# Fitting a nanobody to a helix and strand on a bacterial hydrolase

How can one binding surface suit both charged and greasy neighbours? This site on a hydrolase from Pseudomonadota places a helix bearing glutamates beside a strand bearing an arginine, with proline, leucine and tyrosine close by. A binder has to cover nonpolar surface while compensating any polar group that it takes away from water.

Target sequence: MNTTRPKTIFVDVDDTLVRSVGQTRIPMAAVIAHIRRLHDAGHLLYLWSSGGADYARASAEELGIAHCFQAFLPKPQAYIDDQAVADWRFCRHILPANSGEIE

Starting nanobody (VHH) sequence: QVQLVESGGGLVQAGGSLRLSCAASGSISGILSMGWYRQAPGKQRELVAAIFAGDMKLYGDFVKGRFTISRGNAKNTVYLQMNSLSVEDTAVYYCAAYVPLGTSRSEQYWGQGTQVTVSS

Predicted structure:
């Protein structure tokens, strides 16, 4: 892995940048700060959500990080590819608590 | 619909302080967060501070501890205490409230803005 090379990184909204507890919306400040660092490091970031692209964009604007993202997308209901995502050699699944593992 | 009215802007000397106020009215029960955003000439609008339920707060990187967002006794009022102001803080400061529209959309309501001008 080449750490000086920009990566393409997809970031989720719910339970990643914000967490809902009952009727309460809680910002995940450590993850949000790390998104800024990834952007400043030159990575290409995309924000996606099962709530849709407009929800992703509005959430990023609310949190002051919309400028960090190349685009805002819905999460797919299906993807058409000859390989399952689990078999992609260059794609990592990183839990929000471990976001600092990618720099 | 939500209406937002800012107050407290003005001219201040570098090193000085200002306190901004924002009152929300209308359909305020759906507000999830409120905050302050600023836009200087030739720059993009940027987050200054946002406040969520339980008084959880976010600040823009440039704030560096100088500003404090707080909520009034009623949840429809927020304040921004701005200390140690510098010329770089000169901007129009907007109050905003974040309201969900259904399950997959949301809308941010904006005040008309209040000018803050910091002279050296």
């Amino acid at each position: 892995m080449n750490t000086t090379r920009p990566k393409t990184i997809f970031v989720d909204v719910d339970d990643t940048l914000v967490r809902s507890v009952g009727q309460t919306r809680i910002p995940m400040a450590a993850v949000i700060a790390h998104i800024r660092r990834l952007h400043d490091a030159g990575h290409l970031l995309y924000l996606w959500s099962s709530g849709g692209a407009d929800y992703a964009r509005a959430s990023a604007e609310e949190l002051g990080i919309a400028h960090c993202f190349q685009a805002f997308l819905p999460k797919p209901q299906a993807y058409i590819d000859d390989q399952a995502v689990a078999d992609w050699r260059f794609c990592r699944h990183i839990l929000p608590a471990n976001s600092g593992e990618i720099e | 619909q939500v209406q937002l009215v800012e107050s407290g802007g003005g001219l201040v000397q570098a090193g000085g302080s200002l306190r901004l106020s924002c009152a929300a009215s209308g359909s305020i029960s759906g507000i999830l967060s409120m905050g302050w955003y600023r836009q200087a000439p030739g720059k993009q609008r940027e987050l200054v501070a946002a406040i969520f339920a339980g008084d959880m707060k976010l600040y823009g990187d440039f704030v560096k501890g100088r500003f404090t967002i707080s909520r009034g006794n009623a949840k429809n009022t927020v304040y921004l205490q701005m200390n140690s102001l510098s010329v770089e803080d000169t901007a129009v400061y907007y109050c905003a409230a974040y309201v969900p529209l259904g399950t997959s959309r949301s809308e941010q309501y904006w005040g008309q803005g209040t000018q803050v001008t910091v002279s050296s």

Every structure and binding effect described here is a computer prediction, not a measurement. Numbering is sequential along each chain and follows no antibody scheme. Each variant is made from, and compared with, the best design so far, called the parent. Residues belong to the binder unless marked as the target's.

## The CDR2 side and the CDR3 loop

Q: What does A53G/L58E do on the CDR2 side?

A: It is predicted to impair binding, so the starting design remains the parent. There, A53 rests against target T24, and L58 against target P27 and L63. The variant has no reliable modelled pose. A carboxylate probably suits that nonpolar patch poorly, but this pair cannot separate the two substitutions.

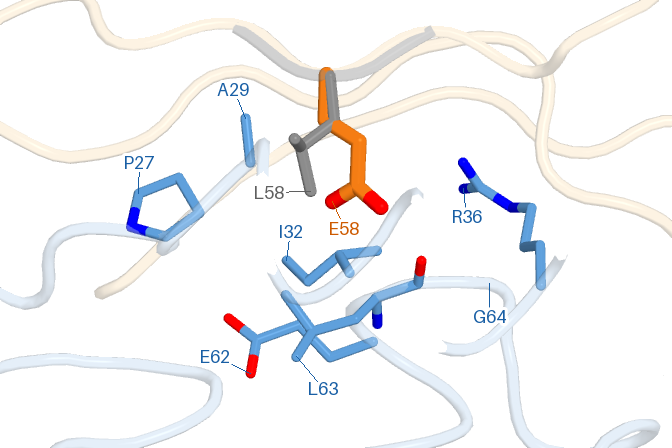
L58E overlaid on the parent's pose near target P27, L63 and G64, with the old side chain gray, the new one orange and target residues blue. Throughout, dashed lines are the polar contacts of just the one model drawn; the discussion ignores those that don't recur across predictions.

Q: How does S106W in CDR3 fare?

A: Predicted affinity falls, and the substitution is dropped. S106 only grazes target A58, and the model cannot place the variant with confidence. There may be too little room for an indole ring, although so faint a contact explains little.

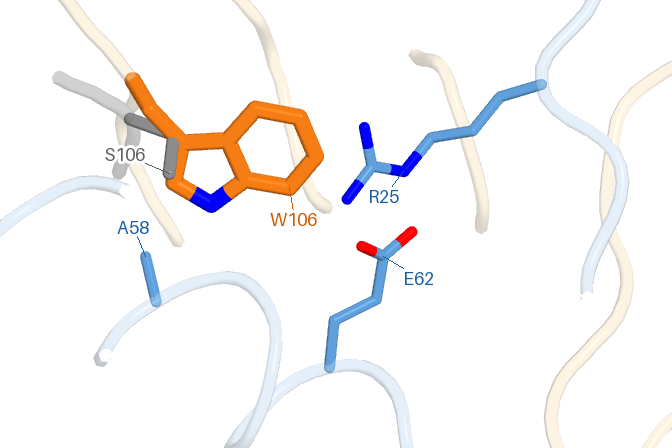
S106W overlaid on the parent's pose near target R25, A58 and E62.

Q: What follows from P100I, also in CDR3?

A: This variant is expected to be a stronger binder and becomes the parent. P100 has no consistent partner, whereas I100 lies against target Q23. Elsewhere, L58 loses its contact with target P27. The branched side chain plausibly adds useful packing, and removing proline may also let the loop adjust.

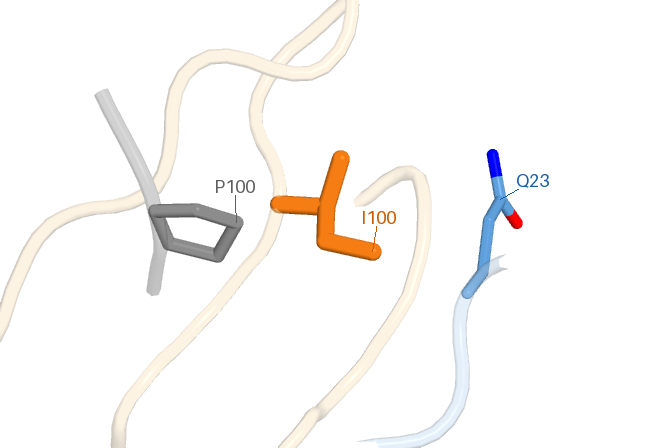
P100I beside target Q23, with the old binder overlaid on the new pose.

## Facing the target helix

Q: What happens with S33I/F52R, in CDR1 and CDR2?

A: Predicted affinity falls sharply, and the parent stays. S33 hydrogen-bonds to target E62, while F52 covers target P27, E62 and L63. No dependable pose emerges for the variant. Isoleucine has no hydroxyl for that bond, and arginine puts charge on a largely nonpolar patch, so either could be responsible.

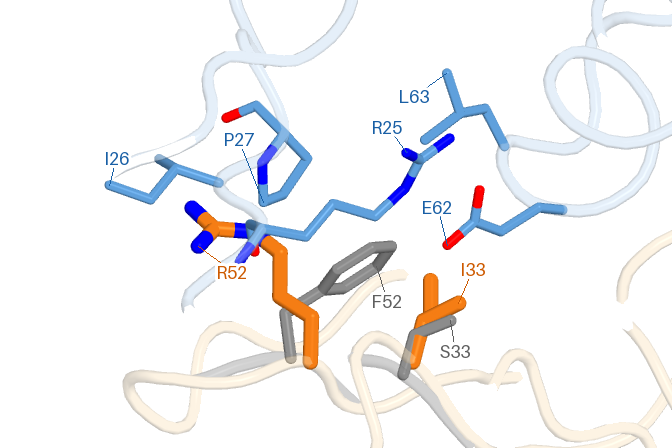
S33I/F52R overlaid on the parent's pose near target R25, P27, E62 and L63.

Q: How does L58Y/Y98K, spanning CDR2 and CDR3, compare?

A: It underperforms in silico and is set aside. In the parent, L58 touches target L63, and Y98 lies across target Y55, A58 and E62. The new contacts are uncertain. Lysine might seem a natural partner for glutamate, but it gives up a broad ring surface, and tyrosine may be too bulky at position 58.

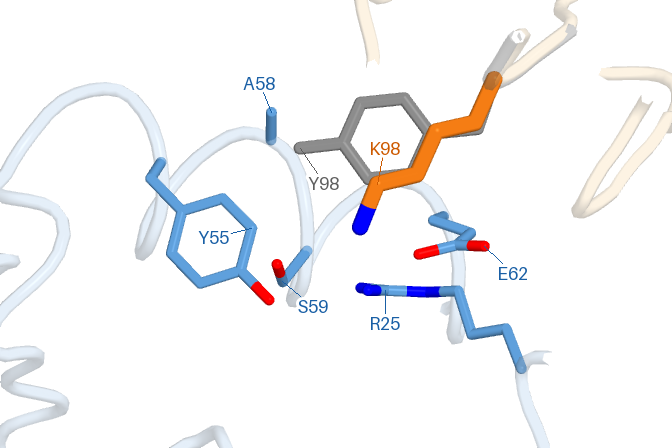
Y98K overlaid on the parent's pose near target R25, Y55, A58 and E62.

Q: And L58W/Y98R at the same positions?

A: By the model, this variant is far less likely to bind, and it is not kept. The same packing on the target helix is at stake, again with no trustworthy new pose. Both pairs combine a larger residue at 58 with a cation at 98, so crowding, lost ring packing and repulsion from target R25 all remain possible.

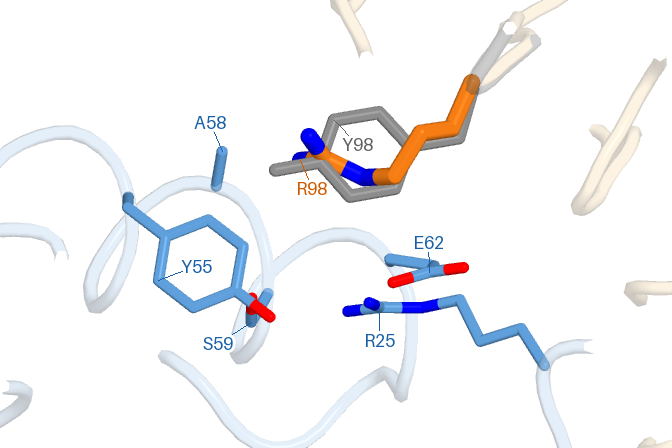
Y98R overlaid on the parent's pose near target R25, Y55, A58 and E62.

Q: What is the effect of L32D/S33R in CDR1?

A: The pair is predicted to impair binding severely, leaving the parent in place. L32 leans on target R25 and S33 bonds to target E62, so the new charges look complementary on paper. Yet the model finds no convincing complex. Salt bridges need suitable geometry, and arginine probably overfills the space that serine occupies.

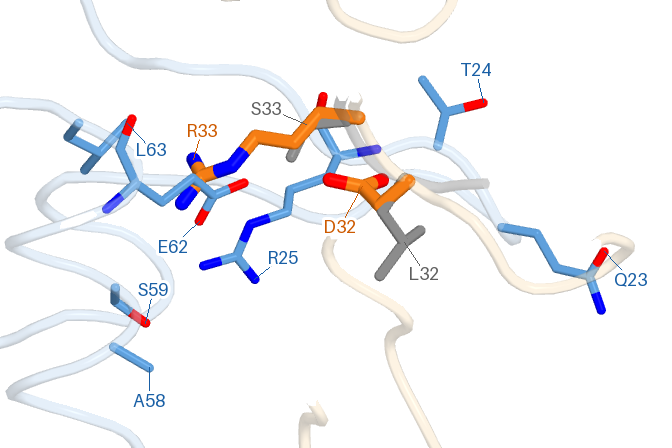
L32D/S33R overlaid on the parent's pose near target R25 and E62.

Q: What does S29I/Q108R do, in CDR1 and CDR3?

A: Predicted affinity rises greatly, and both substitutions pass into the new parent. Q108 simply rests on target A58. R108 keeps that contact, hydrogen-bonds to target S59 and forms a salt bridge with target E62, despite lying near the like charge of target R25. Y98 meanwhile stops touching target E62. I29 just brushes target Q23, where S29 had no lasting contact. The contacts suggest that R108 contributes more, but neither substitution is tested alone.

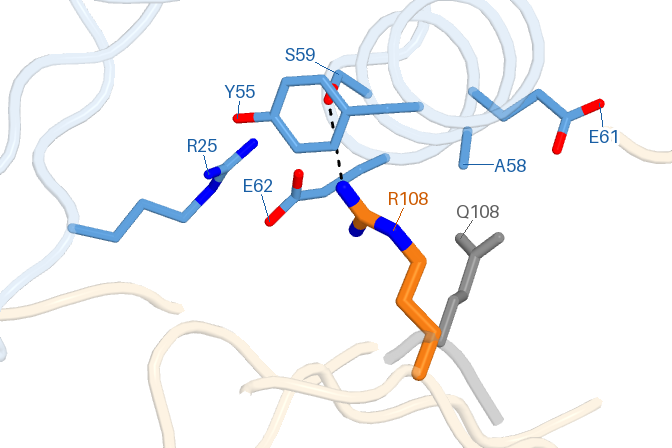
Q108R among target R25, A58, S59 and E62.

Q: Where does S33Y/R108Y rank?

A: It is expected to be a much weaker binder and is discarded. The pair replaces both the S33 hydrogen bond and the R108 salt bridge to target E62, and its pose is unresolved. Tyrosine has a hydroxyl too, but probably holds it too far out to stand in for serine.

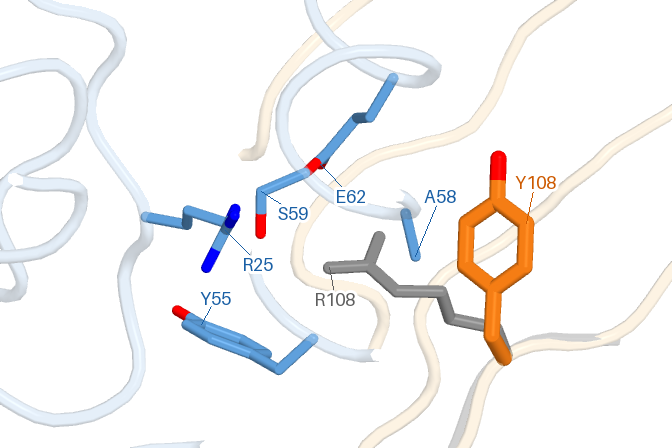
R108Y overlaid on the parent's pose near target A58, S59 and E62.

## Between the target strand and helix

Q: What comes of A53G/R108H, in CDR2 and CDR3?

A: This variant outperforms the parent in silico and replaces it. Where A53 touched target T24, G53 makes a backbone-to-backbone hydrogen bond with target R25. H108 trades the salt bridge and the bond to target S59 for a hydrogen bond to target E62, and nestles against target Y55, A58 and E62. Y98 also gains contact with target Y55.

Glycine may let the backbones approach, while histidine may ease repulsion near target R25, so the credit cannot be divided. The result does suggest that L58E was the liability in A53G/L58E.

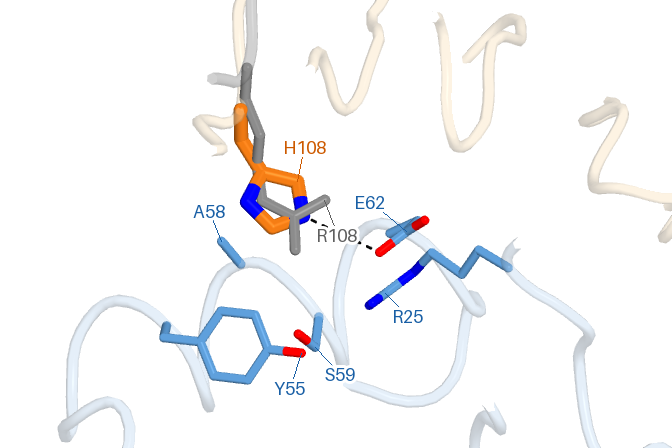
R108H among target R25, Y55, A58 and E62.

Q: How does L32Q/Y98F, in CDR1 and CDR3, perform?

A: Predicted affinity drops steeply, so the parent stands. L32 contacts target Q23 and R25, but Q32 keeps only the latter. The ring at 98 shifts from target R25 and Y55 to target A58 and E62. Although H108 gains target E61, the G53 backbone bond disappears, as does the packing of I100 on target Q23 and of framework Y37 on target E62. Modest substitutions seem to unsettle the wider interface.

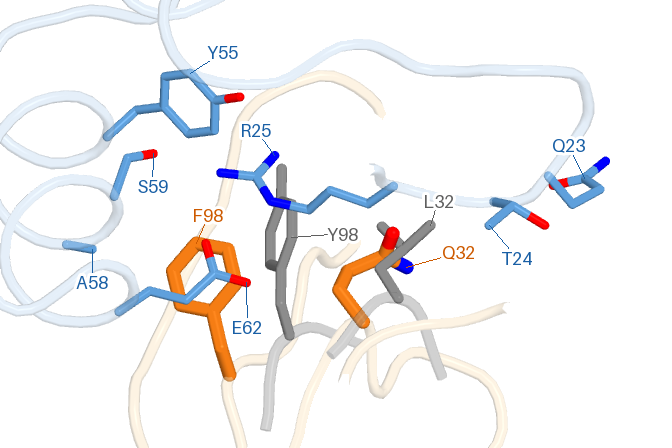
L32Q/Y98F near target Q23, R25, Y55, A58 and E62.

Q: What does G53P alone do to CDR2?

A: It makes binding far less likely, by the model, and is rejected. The variant cannot be placed reliably. Proline lacks an amide hydrogen and restricts backbone angles, either of which could prevent the bond that G53 makes with target R25.

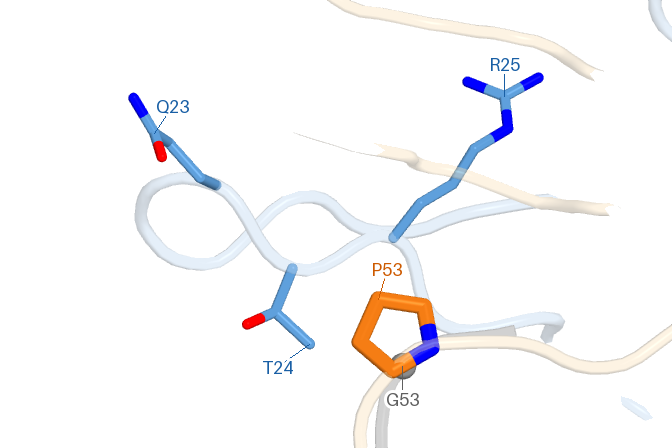
G53P overlaid on the parent's pose near target Q23, T24 and R25.

Q: What about I29F/L32H in CDR1?

A: It underperforms by a wide margin in silico and is not carried forward. F29 makes fuller contact with target Q23 than I29 does. H32 still lies on target R25 and exchanges leucine's packing on target Q23 for a hydrogen bond to that residue's backbone. These reasonable-looking contacts do not explain the loss.

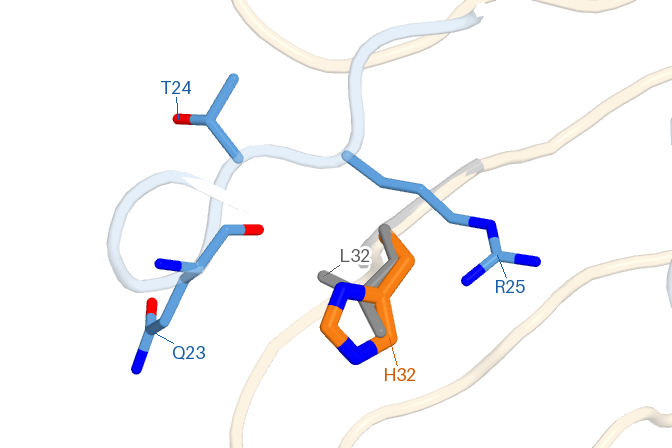
L32H beside target Q23, T24 and R25.

Q: How does the site respond to L32F/Y98W?

A: A much weaker binder is expected, and the parent is retained. L32 and Y98 both press against target R25, also reaching target Q23 and Y55 respectively. The model settles on no clear arrangement for the variant. Enlarging both neighbours of that arginine may crowd it.

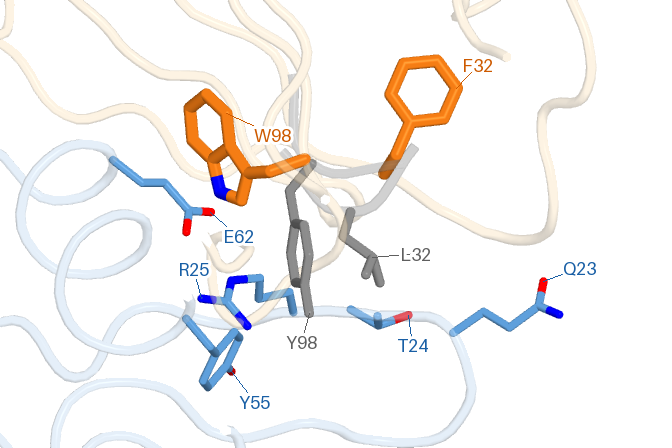
L32F/Y98W overlaid on the parent's pose near target Q23, R25 and Y55.

Q: What is the result of G53I?

A: It is predicted to impair binding, so glycine stays. I53 only skims target T24, R25 and I26, and the backbone bond to target R25 is absent. A side chain here probably holds the chains apart, which fits alanine also lacking that bond.

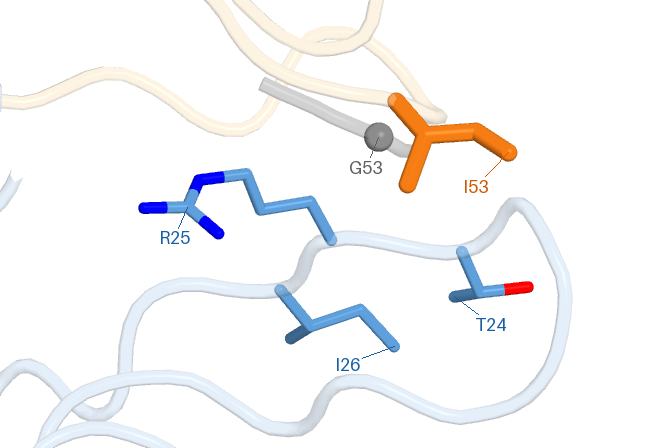
G53I beside target T24, R25 and I26.

## The CDR2 ring and the CDR3 flanks

Q: How does F52M/I100L compare with the parent?

A: Predicted affinity falls a long way, and neither substitution is kept. F52 spans target R25, P27, E62 and L63, while I100 meets target Q23. The variant's contacts cannot be assigned. Both replacements remain hydrophobic, which suggests that shape matters at one position or both.

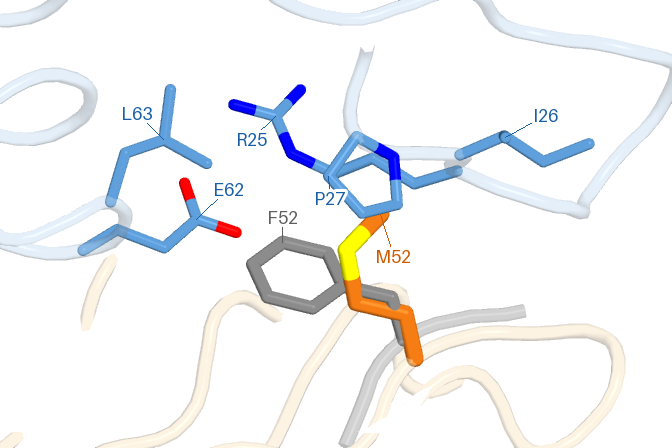
F52M overlaid on the parent's pose near target R25, P27, E62 and L63.

Q: What does S104L/H108D do in CDR3?

A: It badly underperforms in silico, leaving the parent unchanged. S104 has no regular target partner, whereas H108 packs along the helix and bonds to target E62. With no credible new pose, the likeliest inference is that aspartate loses this packing and repels the glutamate, though L104 may contribute.

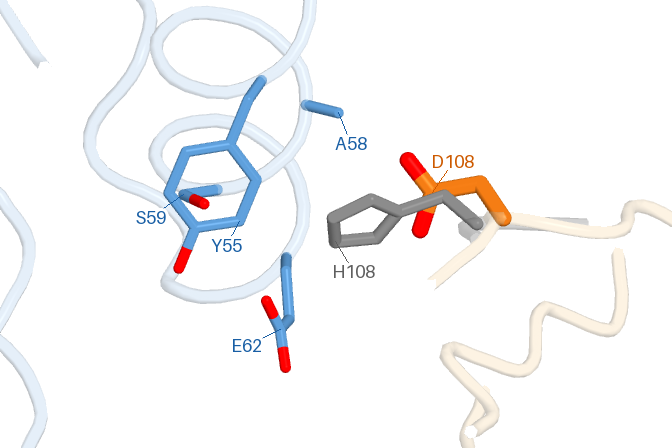
H108D overlaid on the parent's pose near target Y55, A58 and E62.

Q: What happens with F52K by itself?

A: The substitution is predicted to impair binding greatly and is not adopted. The F52 ring bridges the target's strand and helix, and with lysine there the model yields no secure pose. A flexible cation probably covers target P27 and L63 poorly and may be repelled by target R25.

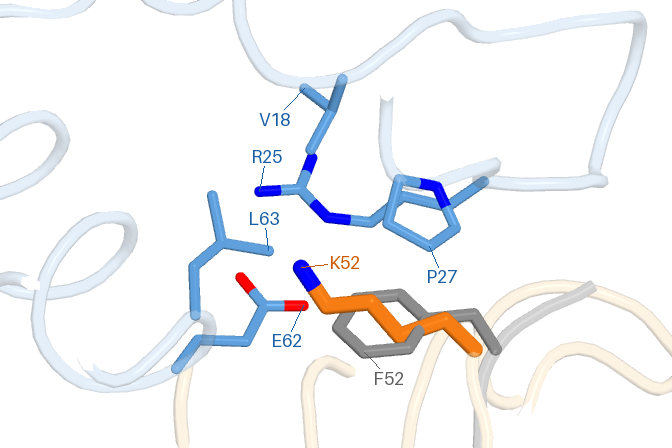
F52K overlaid on the parent's pose near target R25, P27, E62 and L63.

## The whole interface

The best design is the parent established by A53G/R108H. It differs from the start by S29I/A53G/P100I/Q108H, has a confidently modelled interface and is expected to be a far stronger binder.

Final sequence: QVQLVESGGGLVQAGGSLRLSCAASGSIIGILSMGWYRQAPGKQRELVAAIFGGDMKLYGDFVKGRFTISRGNAKNTVYLQMNSLSVEDTAVYYCAAYVILGTSRSEHYWGQGTQVTVSS

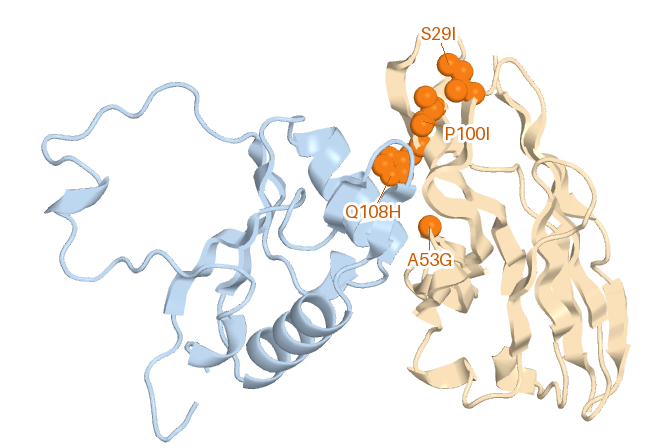
The final complex, with the target pale blue, the binder pale orange and the side chains that differ from the start as orange spheres.

The predictions favor a binder that surrounds target E62 with well-placed hydrogen-bond partners: a small S33, histidine or arginine at 108, and framework Y37 reaching the target backbone. They favor an aromatic F52 between helix and strand. Nonpolar M56, L58 and framework L47 cover the adjoining target I26, P27, L63 and G64, although Y37, L47 and M56 are never varied.

Along the target strand, the preferred set is G53 for backbone bonding, L32 and Y98 against target R25, and I100 on target Q23. The predictions disfavor proline or bulk at 53 and lysine at 52. From paired substitutions, and so less certainly, they also argue against large residues at 33, acids at 58 or 108, and replacing L32 or Y98. At this site, an opposite charge appears to help only where the side chain also fits.